Antibody Fv edits against a SmpA/OmlA domain lipoprotein

A tyrosine near the target's C-terminus stood out in the starting model, where all three heavy-chain CDR loops converged on it. The target was a lipoprotein SmpA/OmlA domain-containing protein from an Omnitrophica bacterium. All structures and binding effects here were computed, and none is an experimental finding.

Target sequence: MRRTLLIGLAVMCVAGCQTSKPLHVAAKDVRTAYVRQNPQLESPVKRAIRGGRVIPGMSKDDVEASWGEPYLRGGSRWEYRGWRNIYILFSGDRVTSVNFYSNL

Starting Fv: VH: QVQLVESGGGLVKPGGSLRLSCAASGFTFSNAFMSWVRQAPGKGLEWVGRIYPKSVGSTTDYAAPVKGRFTFSRDDSKNTLYLQMSSLKTEDTALYYCTTNGGSEIGSPDALAYWGQGTLVTVSS VL: DIQMTQSPSSLSASVGDRVTITCRASQSIRDALNWYQQKPGKAPKFLIYAANILQGGVPSRFRGSGSGTDFTLTISSLQPEDFATYYCQQRASEVSTFGQGTKVEIK

Structure prediction before any mutation:
Amino acid sequence: MRRTLLIGLAVMCVAGCQTSKPLHVAAKDVRTAYVRQNPQLESPVKRAIRGGRVIPGMSKDDVEASWGEPYLRGGSRWEYRGWRNIYILFSGDRVTSVNFYSNL
Amino acid sequence: QVQLVESGGGLVKPGGSLRLSCAASGFTFSNAFMSWVRQAPGKGLEWVGRIYPKSVGSTTDYAAPVKGRFTFSRDDSKNTLYLQMSSLKTEDTALYYCTTNGGSEIGSPDALAYWGQGTLVTVSS
Amino acid sequence: DIQMTQSPSSLSASVGDRVTITCRASQSIRDALNWYQQKPGKAPKFLIYAANILQGGVPSRFRGSGSGTDFTLTISSLQPEDFATYYCQQRASEVSTFGQGTKVEIK
């Protein structure tokens, strides 16, 4: 079965699951501690932070707890490095979109 | 071969307006981060701002001295970057360069890999 | 805004000399520093990105080093075509800034 051979090669998810994260997210113990310290967070946000993900509605603190310090920190746009560069757009303190830059 | 050709410079009085254009070729313009950098006669380089590719919202960032007075726009169908200047001041006098990363992520959006020859703006009474 | 301070403002050197130019940031910019070369009457030329990575086609005598706040451009053996003004540029924040430039003149 060629599936084992494909596992030995770089695998790209159609929905961008491997390309939907930066090269390094915050350490698991940091993410877990943050969720424990913030029990008021909505369940989808808690799950996202535990899993090292970013979803719309997260605050800037939530994003940093999940992904760590951004490569470039702007007022309404943060940049992370990954398989593709990732641009998080904010309205005020809240994530509105997570955008993936596709080069050449 | 990447080419950037600026135009629209000239003499304008303080308080006036001017629109610069940058015609681009030799790369996929719609993927490119585009910037303006200016250089006053005999002085150093000054970053003016940047405009992001359409795929990340075509948002803009501006240097403090020009924020609120200068507006970047891009027309991906014409491979052209624009700089609309208003409320011009004598300290805006400079050679204005169009620059780009050429659609590559090497070094960051402000890896200003390719430069035009510049267009001169003179703001004088 | 992040201020970039280059030193020296100018220097005189002979062909074959080792030339060192420094660039200091007013706060940590990690490795988000680029170097450019500009000859009189010409547009700047991109030399180095990420503090120490040479752009393709740039001679190996150019070397970038540093991280955080202190950065250095070194030309190991100055050539006649290297007489120019050199600029550093930071891209650690939304607003990018250049240093004031360092003019490298022939002896």
């Amino acid at each position: 079965m060629r599936r084992t051979l494909l596992i030995g090669l770089a695998v790209m998810c159609v929905a961008g699951c491997q390309t939907s994260k930066p090269l390094h997210v915050a350490a698991k113990d940091v993410r877990t501690a943050y969720v424990r310290q913030n029990p008021q967070l909505e369940s989808p946000v808690k799950r996202a932070i535990r899993g090292g993900r970013v979803i719309p509605g997260m605050s800037k603190d939530d994003v940093e707890a999940s992904w760590g310090e951004p490569y470039l920190r702007g007022g309404s746009r943060w940049e992370y490095r990954g398989w593709r560069n990732i641009y998080i757009l904010f309205s005020g303190d809240r994530v509105t979109s997570v955008n993936f830059y596709s080069n050449l | 071969q990447v080419q950037l050709v600026e135009s629209g410079g000239g003499l304008v009085k303080p308080g006036g307006s001017l629109r610069l254009s940058c015609a681009a070729s030799g790369f996929t313009f719609s993927n490119a981060f585009m910037s303006w950098v200016r250089q006053a006669p005999g002085k150093g380089l000054e970053w003016v701002g940047r405009i992001y590719p359409k795929s990340v919202g075509s948002t803009t960032d501006y240097a403090a001295p020009v924020k609120g007075r200068f507006t970047f726009s891009r027309d991906d169908s014409k491979n052209t970057l624009y700089l609309q200047m208003s409320s011009l001041k004598t300290e805006d006098t400079a050679l204005y360069y169009c620059t780009t990363n050429g659609g590559s992520e090497i070094g960051s959006p402000d890896a200003l890999a390719y430069w035009g020859q510049g267009t001169l703006v003179t703001v004088s009474s | 805004d992040i201020q970039m301070t280059q030193s020296p403002s100018s220097l005189s050197a002979s062909v074959g000399d080792r030339v060192t130019i420094t660039c200091r940031a007013s706060q940590s910019i990690r490795d988000a520093l680029n170097w450019y070369q500009q000859k009189p009457g010409k547009a700047p030329k991109f030399l180095i990105y990420a503090a120490n990575i040479l752009q393709g086609g740039v001679p190996s005598r150019f070397r970038g080093s540093g991280s955080g706040t202190d950065f250095t451009l070194t030309i190991s053996s100055l050539q006649p075509e290297d007489f120019a003004t050199y600029y550093c540029q930071q891209r650690a924040s939304e607003v990018s800034t250049f240093g004031q430039g360092t003019k490298v003149e022939i002896k």

Numbering runs sequentially along each chain. H: and L: mark the binder's heavy and light chains, and unprefixed residues belong to the target. Besides that tyrosine, Tyr101, the heavy chain initially engaged Arg77 and Tyr87, while the light chain lay along Tyr71 to Gly75 and reached Glu79.

1. The first mutant combined H:Y52F and H:S55I in CDR-H2. H:Tyr52 had rested against Arg77 and Tyr87, hydrogen bonding to the arginine, while H:Ser55 grazed Asn99 and Tyr101. Predicted binding was essentially unchanged, and the starting design remained the current lead. Phenylalanine kept the packing without the hydrogen bond, and isoleucine made only glancing contacts, suggesting that the tyrosine hydroxyl was dispensable.

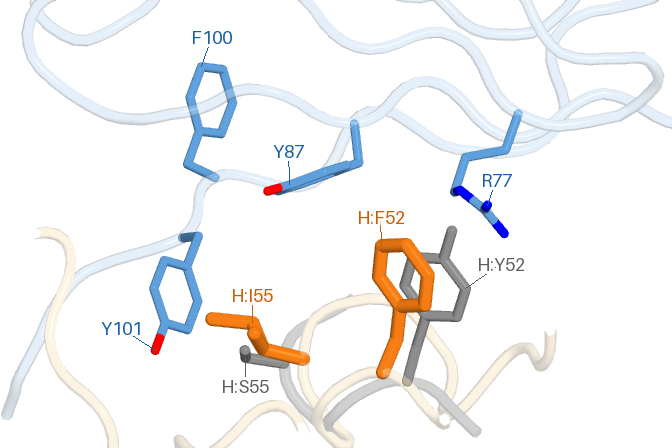
H:Y52F and H:S55I, with old side chains in gray, new ones in orange, and target Arg77, Tyr87, Phe100 and Tyr101 in blue. Here and below, any dashes link polar atoms that lie close in one sampled model; the text follows the consensus of the predictions, so the two can differ.

2. H:Y52S removed the ring lying against Arg77 and Tyr87, and L:S93V replaced a serine that brushed Leu72. The mutant was predicted to bind about as tightly as the current lead and was not kept. H:Ser52 had no stable contact and L:Val93 stayed peripheral, but L:Ala32 and L:Arg91 settled against Tyr71, possibly offsetting the lost packing.

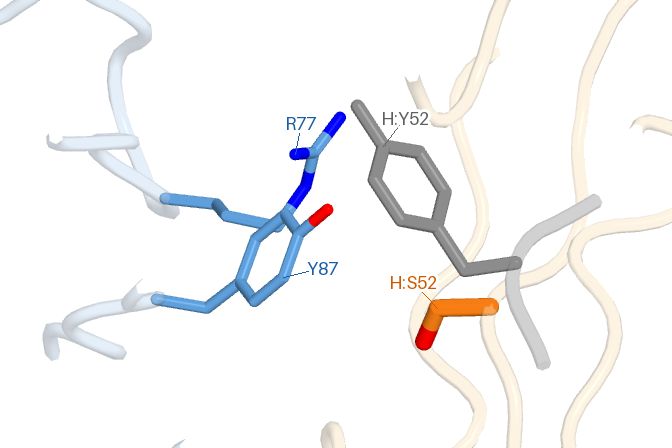
H:Y52S with target Arg77 and Tyr87.

3. L:A32S added a hydroxyl to a CDR-L1 alanine that just reached Tyr71. Predicted stability stayed about level, and the edit was set aside. The serine hydrogen bonded to Tyr71 and L:Glu94 formed a salt bridge with Arg77. Such polar contacts may only repay the cost of displacing water.

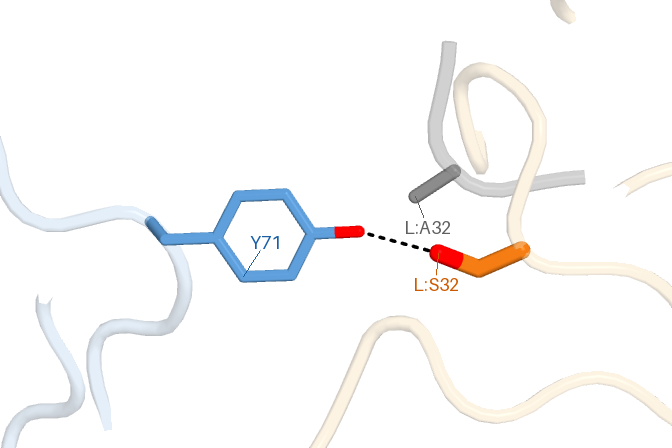
L:A32S with target Tyr71.

4. H:S55I was paired with H:G103R in CDR-H3. The serine had skimmed Asn99 and Tyr101, and the glycine backbone had hydrogen bonded to Tyr101. No clear change in binding was predicted, so neither edit was retained. Both new side chains made marginal contact. The bond to Tyr101 disappeared, perhaps balanced by one from the H:Gly107 backbone to Asn85.

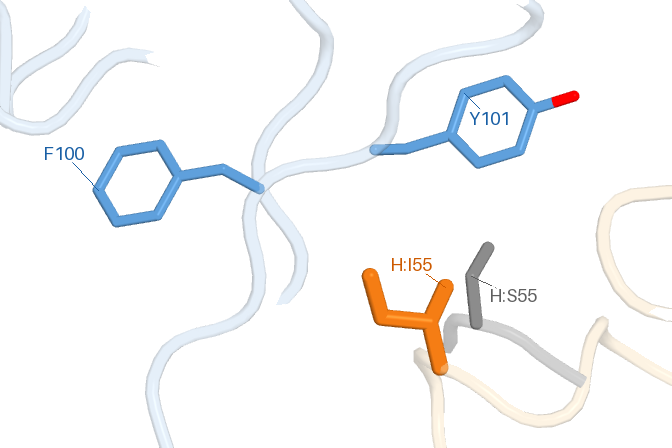
H:S55I with target Phe100 and Tyr101.

5. H:S55Q and H:G57E changed the same CDR-H2 serine and a glycine with no lasting target contact. Together they were predicted to improve binding, and this mutant became the current lead. H:Gln55 lay against Tyr101 and Ser102 and hydrogen bonded to the Ser102 backbone. H:Glu57 packed against Leu89 and bonded to Ser97. Longer polar side chains probably spanned gaps that serine and glycine could not.

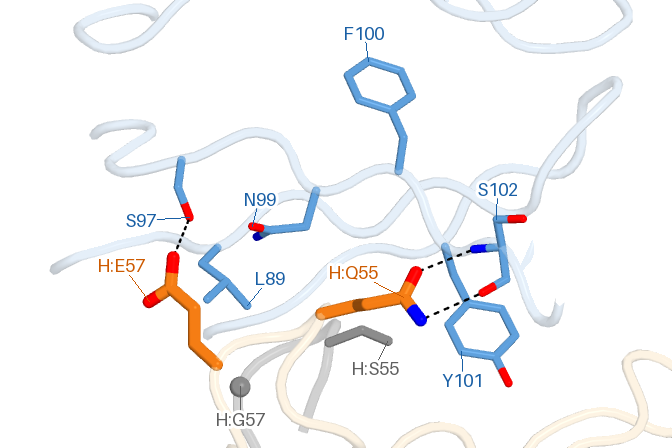
H:S55Q and H:G57E with target Leu89, Ser97, Tyr101 and Ser102.

6. H:D110Y replaced a CDR-H3 aspartate that had no consistent partner on the target. The edit was predicted to stabilize the complex and was carried forward. The tyrosine packed against Glu79 and hydrogen bonded to it, although some heavy-chain contacts elsewhere lapsed. A neutral hydrogen-bond donor likely suited this acidic neighbor better than another carboxylate did.

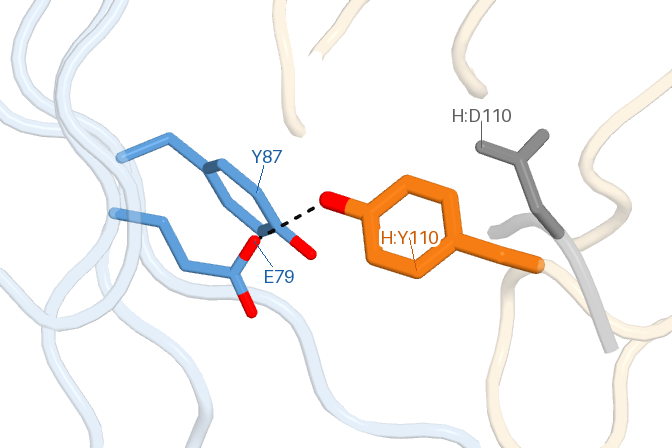
H:D110Y with target Glu79 and Tyr87.

7. H:Y52W enlarged the ring beside Arg77 and Tyr87, while H:G103Y replaced a glycine now only brushing Tyr101 and Asn103. This mutant was predicted to bind much more weakly and was dropped. Tryptophan kept the packing but not the bond to Arg77, and H:Tyr103 met Tyr101, Asn103 and Leu104. However, H:Tyr110 lost its hold on Glu79, so added bulk at either position may have displaced CDR-H3.

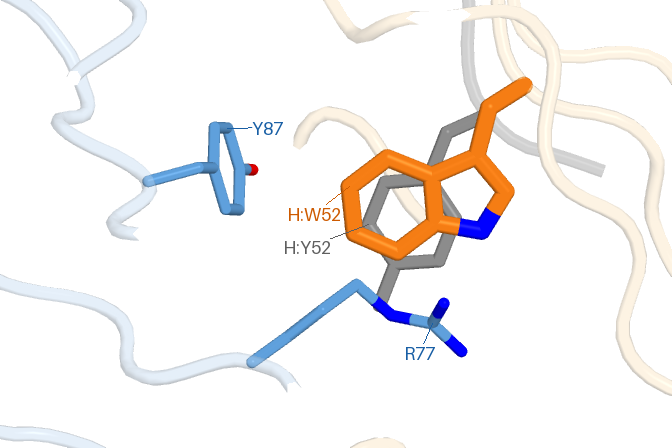
H:Y52W with target Arg77 and Tyr87.

8. H:Y52F removed the hydroxyl beside Arg77, and H:G107D replaced a CDR-H3 glycine lacking persistent contacts. Tighter binding was predicted, and both edits entered the current lead. H:Phe52 still lay against Arg77 and Tyr87, H:Phe33 regained Tyr87, and H:Asp107 sat at the fringe of Arg2 and Arg81. Since H:Y52F had appeared in a neutral mutant earlier, attraction between the aspartate and these arginines was a plausible, though unisolated, contributor.

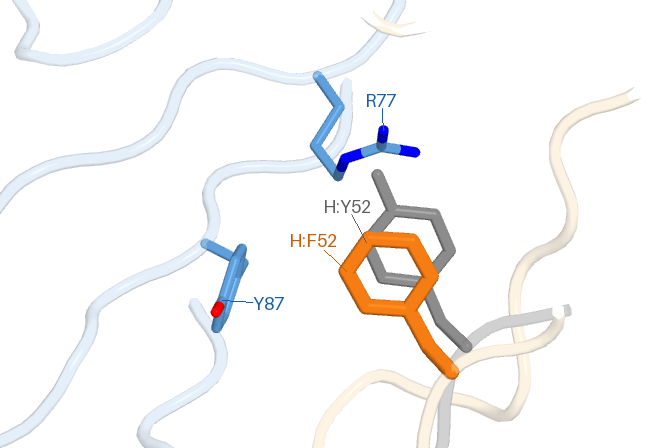
H:Y52F with target Arg77 and Tyr87.

9. H:D107F put an aromatic ring in place of the aspartate near Arg2 and Arg81. It was predicted to impair binding, and the aspartate stayed. The phenylalanine found no regular partner, and hydrogen bonds from H:Asn31 and L:Glu94 to the target backbone were lost. Either the missing charge or the extra bulk could have been responsible.

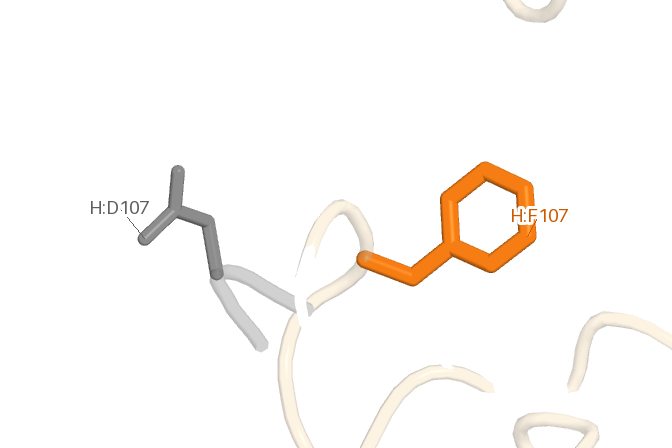
H:D107F, with the old binder laid onto the new pose and no target residue near enough to be drawn.

10. H:D107S exchanged that aspartate, loosely touching the two arginines, for a small neutral residue. The mutant was predicted to bind more weakly and was discarded. Serine made no sustained contact, although H:Glu105 gained packing against Asn103. With small and large replacements both falling short, loss of the negative charge became the likelier explanation.

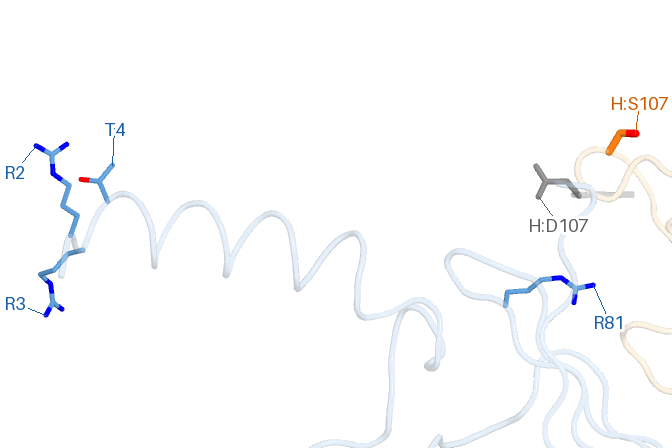
H:D107S with target Arg2, Arg3, Thr4 and Arg81.

11. H:T59Y altered a CDR-H2 threonine at the edge of Arg77 and Leu89, and H:G103N altered the glycine near Tyr101 and Asn103. Predicted binding hardly moved, leaving the current lead in place. H:Tyr59 packed against Arg77 and Leu89, and the H:Asn103 backbone bonded to target Asn103. The contacts did not explain why these additions brought no benefit.

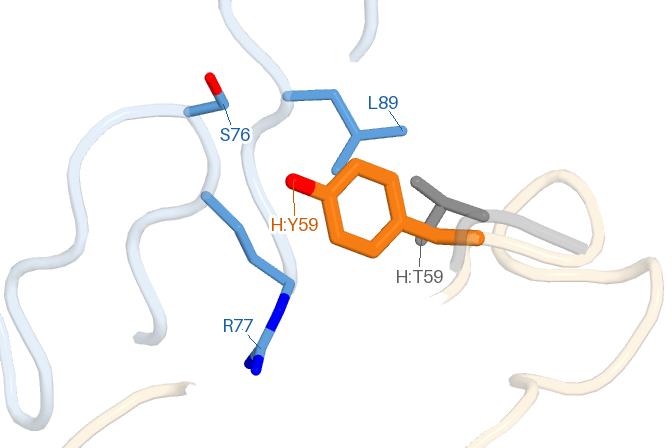
H:T59Y with target Ser76, Arg77 and Leu89.

12. H:F33L and H:Y110L replaced two aromatics: the CDR-H1 ring against Tyr87 and Tyr101, and the tyrosine bonded to Glu79. The pair was predicted to destabilize the complex greatly and was rejected. H:Leu33 offered only a backbone hydrogen bond to Tyr101, and H:Leu110 disengaged. Leucine presumably lacked the necessary flat surface and reach, though the two effects were not separated.

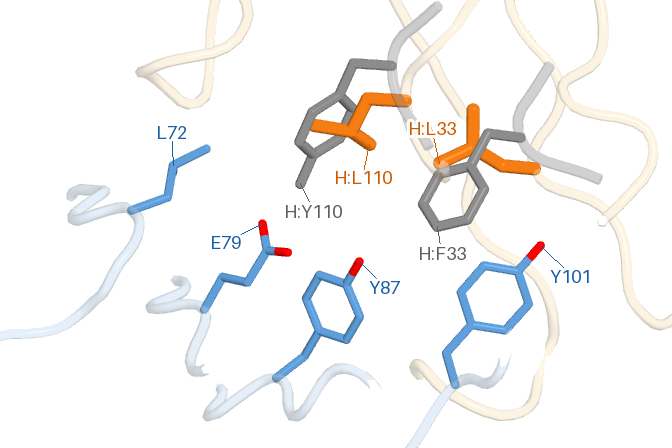
H:F33L and H:Y110L with target Leu72, Glu79, Tyr87 and Tyr101.

13. H:Y110D restored the original aspartate where tyrosine had packed and bonded with Glu79. The reversion was predicted to impair binding, so the tyrosine was retained. H:Asp110 lost both interactions and placed its negative charge close to Glu79, probably adding repulsion. This agreed with mutant 6.

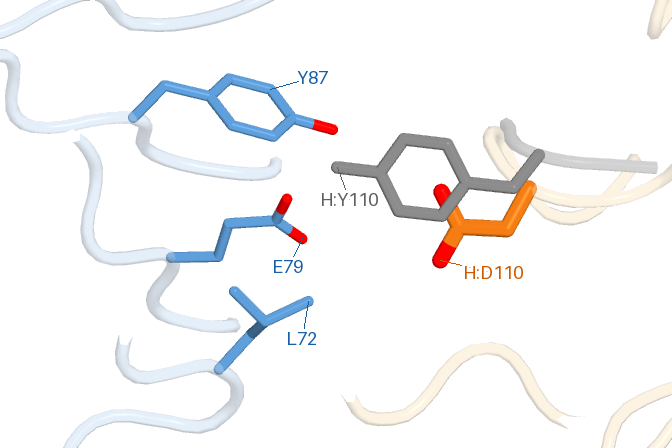
H:Y110D with target Leu72, Glu79 and Tyr87.

14. H:Q55L replaced the glutamine that lay on Tyr101 and bonded to the Ser102 backbone. Weaker binding was predicted, and the current lead stood. Leucine packed against Phe100 instead, and several hydrogen bonds to the target backbone elsewhere vanished. Alongside the neutral isoleucine mutants, this suggested that the position benefited from a polar tip more than from hydrophobic bulk.

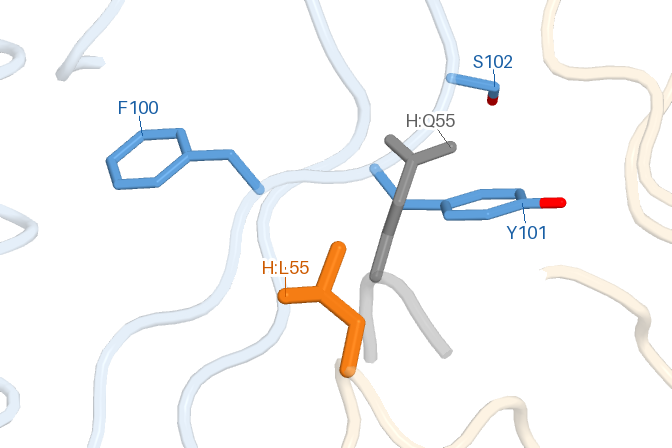
H:Q55L with target Phe100, Tyr101 and Ser102.

15. H:E105D shortened a CDR-H3 glutamate grazing Asn103, and L:R91F replaced a CDR-L3 arginine that hydrogen bonded to Tyr71 but sat close to Arg81. The edits were predicted to stabilize the complex, and both were kept. H:Asp105 stayed marginal and L:Phe91 only brushed Tyr71 and Leu72, while H:Glu57 gained a bond to Asn99 and H:Tyr110 reached Leu72. Relief of repulsion between the arginines may have helped, but neither edit was tested alone.

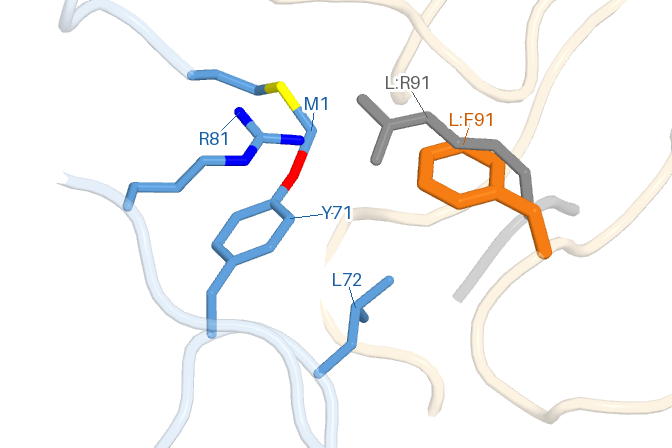
L:R91F with target Met1, Tyr71, Leu72 and Arg81.

Mutant 15 was the best design overall and was predicted to bind far more tightly than the start, with a confidently modelled interface. It carried H:Y52F, H:S55Q, H:G57E, H:E105D, H:G107D, H:D110Y and L:R91F.

Final Fv: VH: QVQLVESGGGLVKPGGSLRLSCAASGFTFSNAFMSWVRQAPGKGLEWVGRIFPKQVESTTDYAAPVKGRFTFSRDDSKNTLYLQMSSLKTEDTALYYCTTNGGSDIDSPYALAYWGQGTLVTVSS VL: DIQMTQSPSSLSASVGDRVTITCRASQSIRDALNWYQQKPGKAPKFLIYAANILQGGVPSRFRGSGSGTDFTLTISSLQPEDFATYYCQQFASEVSTFGQGTKVEIK

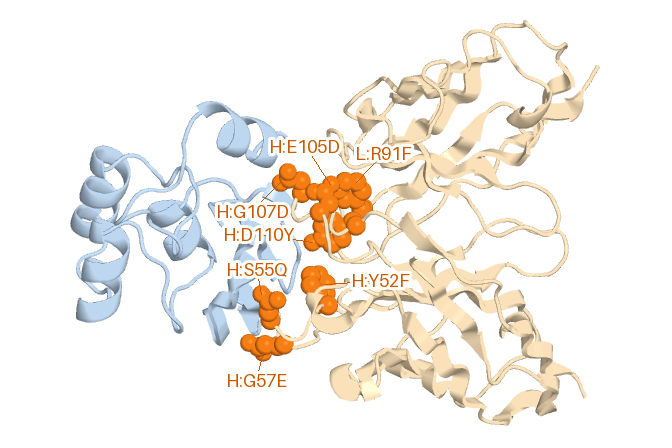
The whole final complex, with the target in pale blue, the binder in pale orange and side chains that differ from the start as orange spheres.

Overall, the predictions favored aromatic packing bordered by polar contacts. H:Phe33 covered Tyr87 and Tyr101, and H:Phe52 covered Arg77 and Tyr87, although one mutant tolerated serine there. H:Asp61 and L:Glu94, never edited, held Arg77 and the loop before it.

The best-supported preferences were a tyrosine at H:110 facing Glu79, a glutamine at H:55 reaching the Ser102 backbone, and an acid at H:107, which finally formed a salt bridge with Arg3. Glutamate at H:57, bonding to Ser97 and Asn99, and an uncharged residue at L:91 were favored only within paired edits. The predictions argued against an acid beside Glu79, neutralizing H:107, swapping both the H:33 and H:110 rings for leucine, or adding aromatic bulk at H:52 and H:103 together.